Side-chain edits in a helical minibinder against a myxococcal GGDEF domain-containing protein

The site on this target, a GGDEF domain-containing protein from Myxococcota, posed a problem of mixed chemistry. Its long, mostly helical surface combined nonpolar side chains with acidic and basic ones, so a binder had to cover the former while accommodating the latter. The starting design was a 93-residue minibinder that laid two helices along it.

Target sequence: MTPLAERIAVLRDEVLDTVEHGDRDPPGAEVFDTLLRALAVSESMSMPDVDLGLHDAVARRLAWGDREDVILGDADQVFDRLLPALERSLRDVDEQMAVVEAATQVMTSLARIVALAAVGRAGRDRAARLREEMSQRQLRAALDRQRGRLAQLEADQL

Starting binder sequence: GDELRRFRRLLRRILEIWDELREFVRREVIEAVRAEDDDDDDDDDDEEEEEFLEDVAEEVIDIFEDRFVRRFLKIVERILERIEEEEEEEEDD

Predicted starting complex, target first:
């Protein structure tokens, strides 16, 4: 872990609500821990897979029923608490800029993941509605054919 | 000086990242719609679904920008203030 990542890591209890949540991580832990991973990578390495850990954490929250706007709001709350703490802890402007860049990358990755998850949910809901409408149309067509058969049979019995 | 140049580079990179976010999400929506159908029966239905899903994605991105941009502008202003203070101290020799 780089020295910058170590200095940020000690802020975890100040930034996150670490009161026990049973089996669940504190709200916003997914973005804080992703930020630490981004800061731990040396300048000679890109961070190409930070999205996988963040993606899996977001997917778990969605599976537990957390809404997309709550996930984004928790992330915003994390950075609301983190950024003033950084101003007190980091005197070097270059270190502050590095953290802001990493935070931007993490929040952008979060927005991408949440947006695509919302699209997936909306698409499944739309497809289910269309299938139900088609099923109802098929049922009405079958009933109309049956009514026509009954009308013909009644006419024939005259 | 050098700090201000690095600061401007940071701002430019962040704006590029935000522009890329919108384009990336739009592209992913289009590919998701196309991947569901091997037989292309009606392009009008696909276009309506794409438009609907793009609107869903853009709403999420708008929420993100409203929240994060406000916080970003605040921290950016404080970094600029520190750069100006450091340049003043160097000039007061």
């Amino acid at each position: 872990m780089t020295p910058l990542a170590e200095r940020i890591a000690v802020l975890r209890d100040e930034v996150l609500d670490t009161v026990e949540h049973g089996d669940r991580d504190p709200p916003g832990a997914e973005v804080f821990d992703t930020l630490l991973r981004a800061l731990a990578v040396s300048e000679s390495m890109s961070m190409p897979d930070v999205d996988l850990g963040l993606h899996d954490a977001v997917a778990r929250r969605l599976a537990w029923g957390d809404r997309e706007d709550v996930i984004l709001g928790d992330a915003d709350q994390v950075f609301d608490r983190l950024l003033p703490a950084l101003e007190r802890s980091l005197r070097d402007v270059d270190e502050q800029m590095a953290v802001v860049e990493a935070a931007t990358q993490v929040m952008t990755s979060l927005a991408r993941i949440v947006a695509l998850a919302a699209v997936g949910r909306a698409g499944r809901d739309r497809a289910a509605r269309l299938r139900e409408e088609m099923s109802q149309r098929q049922l009405r067509a079958a009933l109309d054919r049956q009514r026509g058969r009954l009308a013909q049979l009644e006419a024939d019995q005259l | 000086g050098d700090e201000l140049r690095r600061f401007r580079r940071l701002l430019r990179r962040i704006l590029e990242i935000w522009d890329e976010l919108r384009e990336f999400v739009r592209r992913e929506v289009i590919e998701a719609v196309r991947a569901e159908d091997d037989d292309d029966d009606d392009d009008d239905d696909d276009e309506e679904e794409e438009e609907f899903l793009e609107d869903v994605a853009e709403e999420v991105i708008d929420i993100f920008e409203d929240r994060f941009v406000r916080r970003f502008l605040k921290i950016v202003e404080r970094i600029l203030e520190r750069i100006e203070e450091e340049e003043e101290e160097e000039e007061d020799d």

All structures and outcomes here came from computational prediction and may not reflect real binding. Each mutant carried one edit to the binder and was compared with the reference, the best design up to that point.

Glutamate in place of Leu21 was predicted to hurt binding severely. This leucine, in the first helix, had rested against target Thr108 and Arg112, and the mutant could not be placed reliably on the target. Burying a carboxylate probably cost more than the nearby arginine could repay.

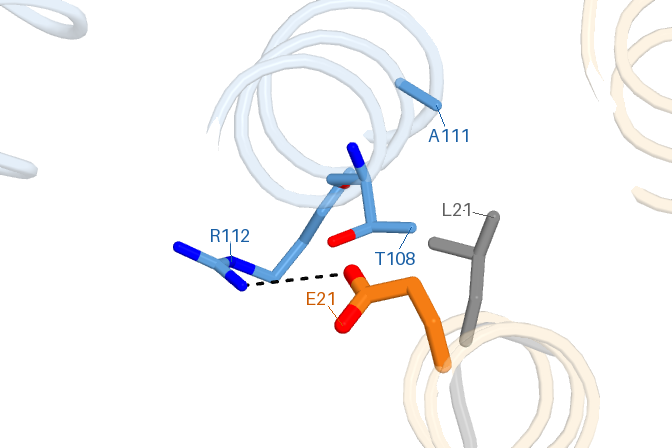
Glutamate in place of binder Leu21 beside target Thr108, Ala111 and Arg112, with the old side chain gray, the new one orange and target residues blue. Dashes in these pictures mark polar contacts in a single prediction; only those that persist from model to model count as bonds in the text.

In predicted binding, histidine in place of Phe52 was a step backward from the reference. The phenyl ring, in the second helix, had lain against target Ala122 and Arg126, whereas histidine only grazed Ala122. The smaller, more polar ring apparently covered this patch less well.

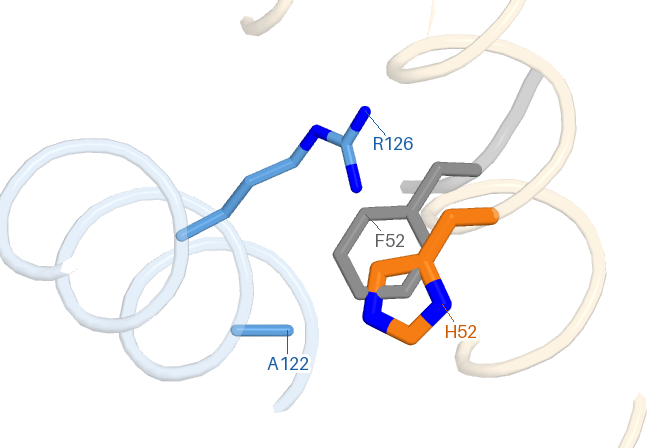
Histidine in place of binder Phe52, with target Ala122 and Arg126.

Serine in place of Ala57 seemed to hurt greatly in the prediction. The alanine, also in the second helix, had only brushed target Ala115 and Val119, yet the mutant gave no dependable complex. A tight, nonpolar space may have left the added hydroxyl without room or a partner.

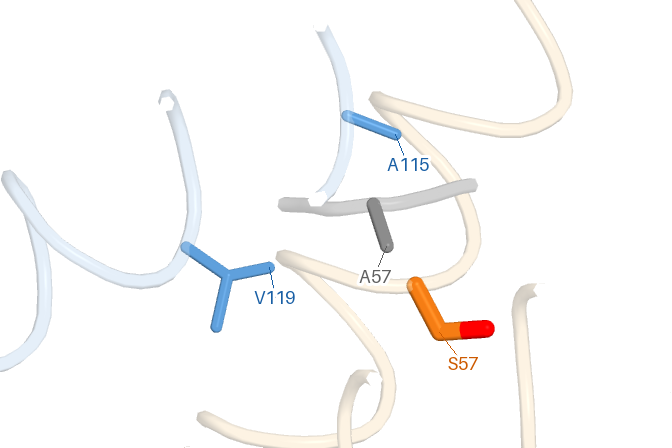
Serine in place of binder Ala57, laid onto the earlier design's pose, with target Ala115 and Val119.

Leucine in place of Ile63 was predicted to be neutral for binding. It turned a glancing contact between the second helix and target Leu72 into a fuller one, while binder Arg82 moved its hydrogen bond from the target's Leu90 backbone to Gln96. The closer contact brought no net benefit, and Ile63 stayed.

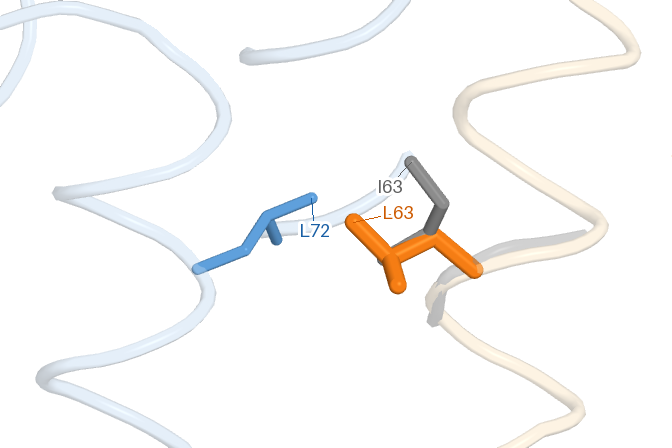
Leucine in place of binder Ile63, with target Leu72.

In modelled binding, arginine in place of Ala32 was an improvement over the reference. Alanine had made no lasting contact from this late position in the first helix, but arginine donated a hydrogen bond to the backbone of target Leu116. Elsewhere, binder Phe72 met target Phe79, and binder Arg82 hydrogen-bonded to target Gln96. A longer polar side chain plausibly extended the edge of the interface. This mutant became the reference.

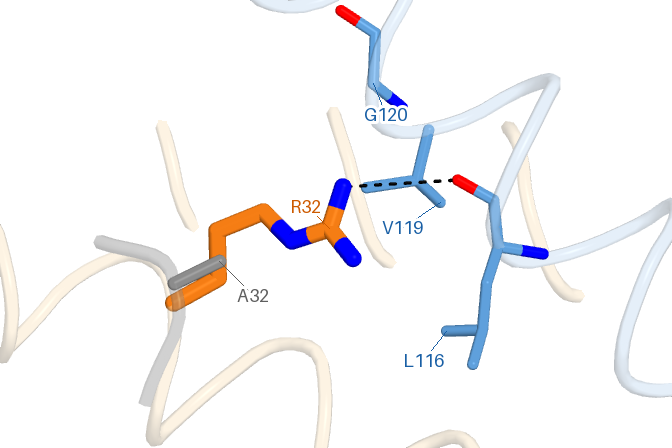
Arginine in place of binder Ala32, with target Leu116, Val119 and Gly120.

Valine in place of Leu53 appeared from the prediction to do considerable harm. From the second helix, leucine had spanned target Val119 and Ala122, while valine reached only Val119. Other contacts also lapsed, including those of binder Val60 with target Val114 and binder Phe64 with target Thr108. The shorter side chain probably loosened the surrounding fit.

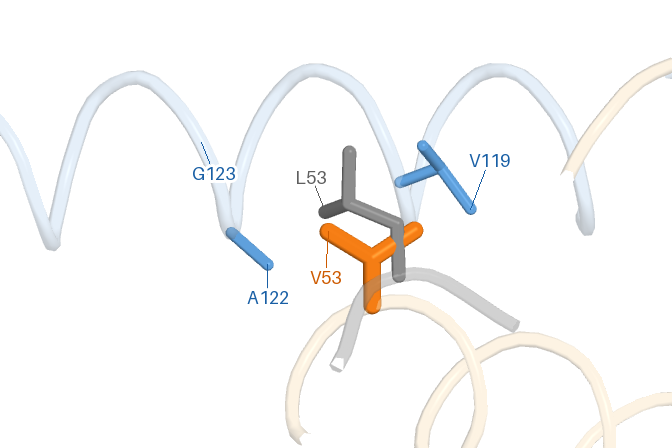
Valine in place of binder Leu53, with target Val119, Ala122 and Gly123.

Lysine in place of Glu49 was expected to leave binding about unchanged. Both side chains lay along target Arg126 from an early position in the second helix, suggesting that their methylene groups mattered more than their charge. Far away, binder Glu3 came close to the like-charged target Asp94. The edit was not kept.

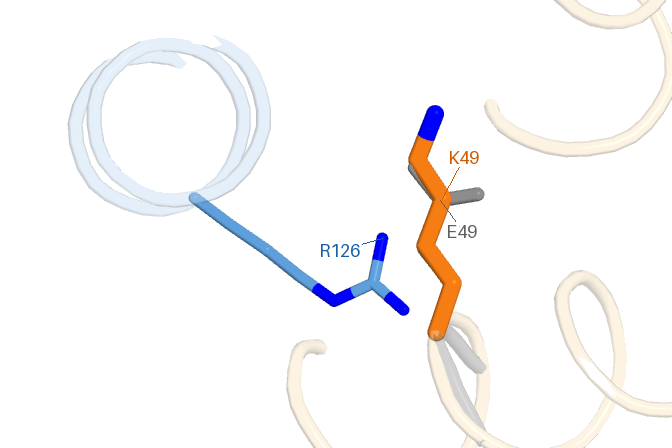
Lysine in place of binder Glu49, with target Arg126.

For computed binding, valine in place of Phe64 was an advance on the reference. Midway along the second helix, phenylalanine had touched target Met107, Thr108 and Ala111; valine kept Ala111 and added target Leu72. Binder Trp18 shifted from target Thr104 to Thr108, binder Arg67 formed a salt bridge with target Asp76, and binder Phe68 reached target Ala103. Binder Ile63 and Phe72 lost touch with target Leu72 and Thr104, respectively. Removing the bulky ring may have let its neighbours settle better. This mutant, carrying Arg32 and Val64, became the reference.

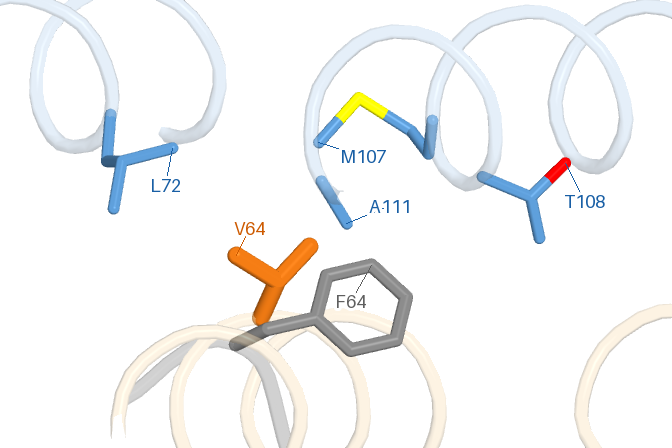
Valine in place of binder Phe64, with target Leu72, Met107, Thr108 and Ala111.

Alanine in place of Leu53 seemed, as modelled, to hurt badly. Leucine's contacts with target Val119 and Ala122 vanished, and binder Glu49 no longer lay along target Arg126. Together with the valine result, this suggested that the position needed leucine's reach.

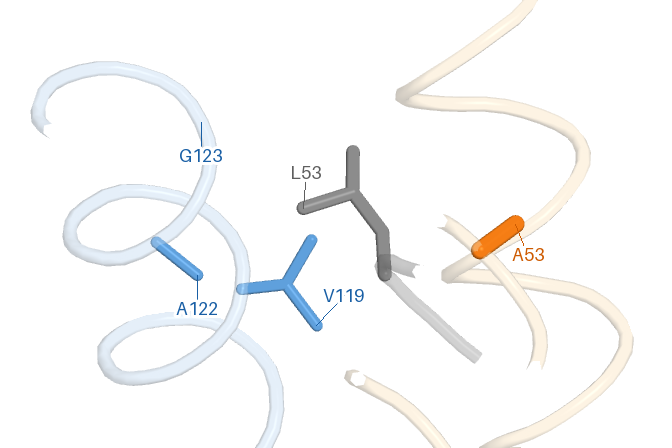
Alanine in place of binder Leu53, with target Val119, Ala122 and Gly123.

Lysine in place of Glu49, tried again in the newer reference, was neutral for predicted binding. Here the glutamate had formed a salt bridge with target Arg126, which lysine gave up while staying in contact. The ion pair evidently contributed little, perhaps because water competed for it. Glu49 remained.

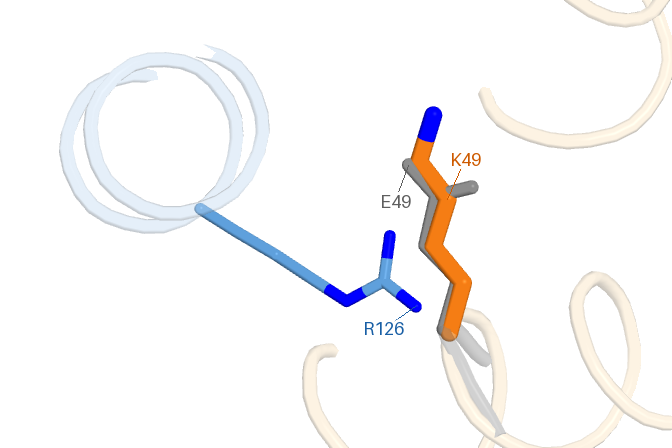
Lysine in place of binder Glu49 in the Val64 background, with target Arg126.

In terms of expected binding, leucine in place of Arg71 was a long step backward. This second-helix arginine had formed salt bridges with target Asp76 and Asp80 and lain against target Phe79 and Leu83. Leucine retained only Phe79, and distant contacts suffered too, including that of binder Leu53 with target Ala122. Leaving the aspartates without a polar partner here was the likely cost.

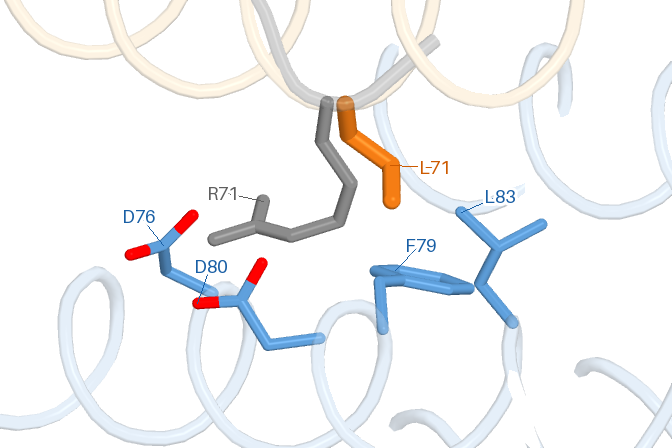
Leucine in place of binder Arg71, with target Asp76, Phe79, Asp80 and Leu83.

Alanine in place of Val60 looked very damaging in the prediction. Valine had sat against target Val114 and Ala115 in the middle of the second helix, and without it no trustworthy binding arrangement emerged. Trimming its methyl groups presumably left a gap in the nonpolar core of the interface.

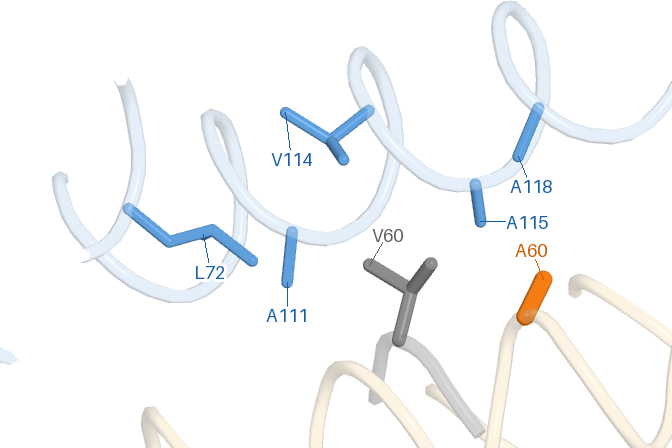
Alanine in place of binder Val60, with target Leu72, Ala111, Val114, Ala115 and Ala118.

Tyrosine in place of Glu28 made no appreciable difference to modelled binding. Both residues leaned on target Leu116 from the first helix, and the ring found no further partner. The position seemed indifferent to this exchange of charge for aromatic bulk, and Glu28 stayed.

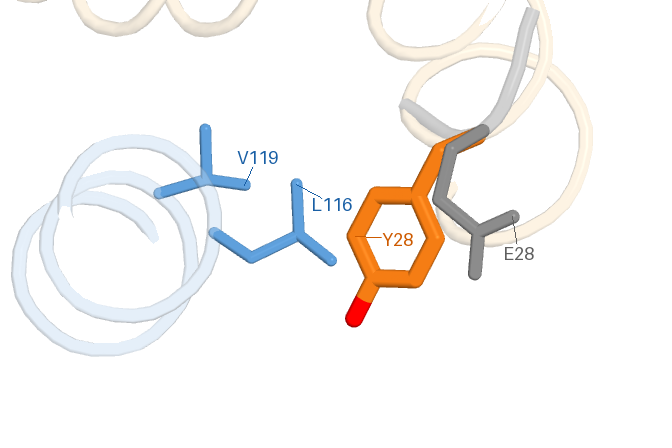
Tyrosine in place of binder Glu28, with target Leu116 and Val119.

In predicted binding, histidine in place of Arg82 was neither a gain nor a loss. Late in the second helix, arginine had touched target Val93 and hydrogen-bonded to the backbone of target Arg91, in a loop. Histidine kept only the Val93 contact, while binder Arg6 gained one with target Met97. The hydrogen bond, whose partner had varied between models, appeared dispensable. The reference was unchanged.

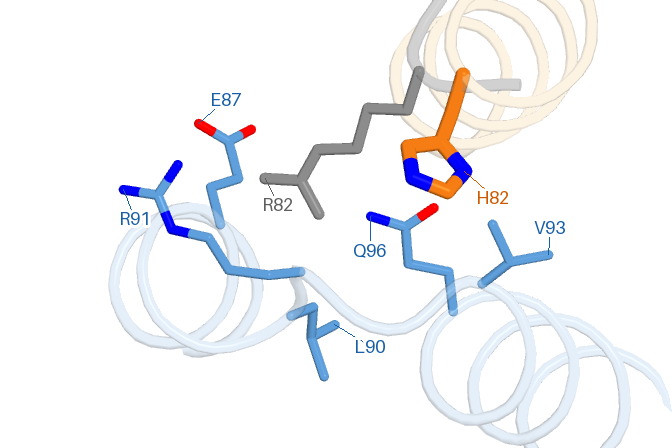
Histidine in place of binder Arg82, with target Glu87, Leu90, Arg91, Val93 and Gln96.

Histidine in place of Arg71 seemed to have little effect on computed binding. It replaced the salt bridges to target Asp76 and Asp80 with hydrogen bonds and still touched target Phe79, though not Leu83. Binder Arg67 also gained a hydrogen bond to the backbone of target Leu72. Set beside the leucine result, this implied that the aspartates needed a hydrogen-bond donor, not necessarily a full charge. Arg71 was retained.

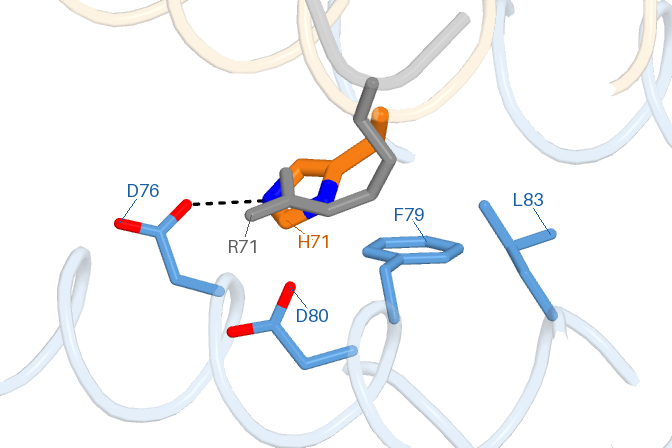
Histidine in place of binder Arg71, with target Asp76, Phe79, Asp80 and Leu83.

Leucine in place of Ala57 was predicted to weaken binding sharply. It pressed on target Val119, which alanine had merely skimmed, but binder Glu49, Leu53 and Val60 lost contacts with target Arg126, Ala122 and Val114, respectively. The larger side chain probably wedged the helix away. Since serine had also fared poorly, this space appeared to call for something both small and nonpolar.

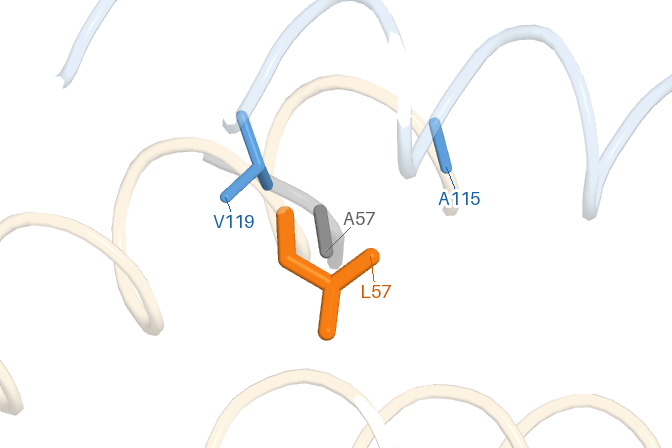
Leucine in place of binder Ala57, with target Ala115 and Val119.

For modelled binding, lysine in place of Arg6 was level with the reference. Near the start of the first helix, it preserved the salt bridge with target Asp94 and added contact with target Met97. Either long, basic side chain apparently served, and Arg6 stayed.

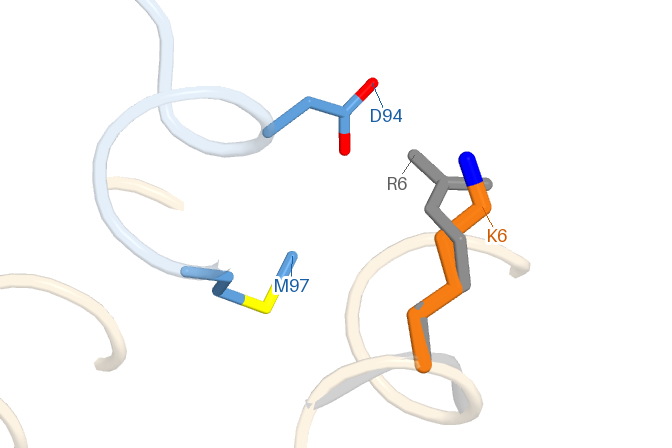
Lysine in place of binder Arg6, with target Asp94 and Met97.

Glutamine in place of Arg32 appeared to do nothing notable to predicted binding. In this reference, arginine rested on target Leu116 without its earlier backbone hydrogen bond, and glutamine only grazed target Val119. The earlier gain over alanine therefore seemed to need neither that bond nor a positive charge, and the contacts did not fully explain it. Arg32 was kept.

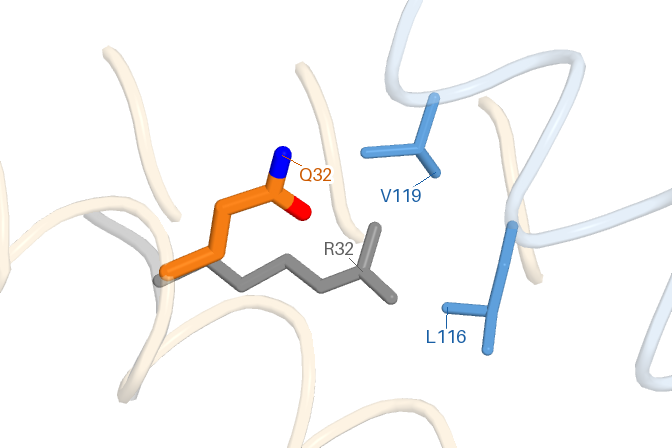
Glutamine in place of binder Arg32, with target Leu116 and Val119.

The best design overall carried arginine in place of Ala32 and valine in place of Phe64. It was predicted to bind far better than the starting design, with a confidently modelled interface.

Final binder sequence: GDELRRFRRLLRRILEIWDELREFVRREVIERVRAEDDDDDDDDDDEEEEEFLEDVAEEVIDIVEDRFVRRFLKIVERILERIEEEEEEEEDD

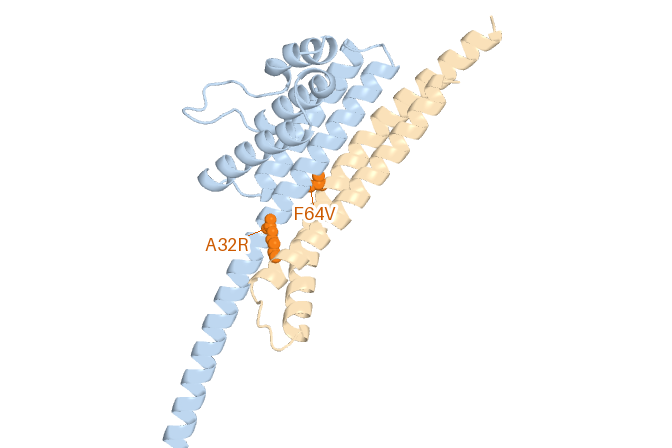
The whole final complex, with the target pale blue, the binder pale orange and the edited side chains, Arg32 and Val64, as orange spheres.

Taken together, the predictions favored a closely fitted nonpolar face against the target helix running from Thr108 to Arg126. On the binder, this meant leucine at positions 21 and 53, phenylalanine at 52, alanine at 57 and valine at 60, with valine preferred to phenylalanine at 64. They also favored a hydrogen-bond donor, arginine or histidine, at binder position 71 facing target Asp76 and Asp80, and a longer polar residue at 32. Binder positions 6, 28, 49, 63 and 82 tolerated the alternatives tried. The changes to avoid, by these predictions, were charge or polarity at 21, 52 or 57, shorter side chains at 53 or 60, extra bulk at 57 or 64, and a purely nonpolar residue at 71.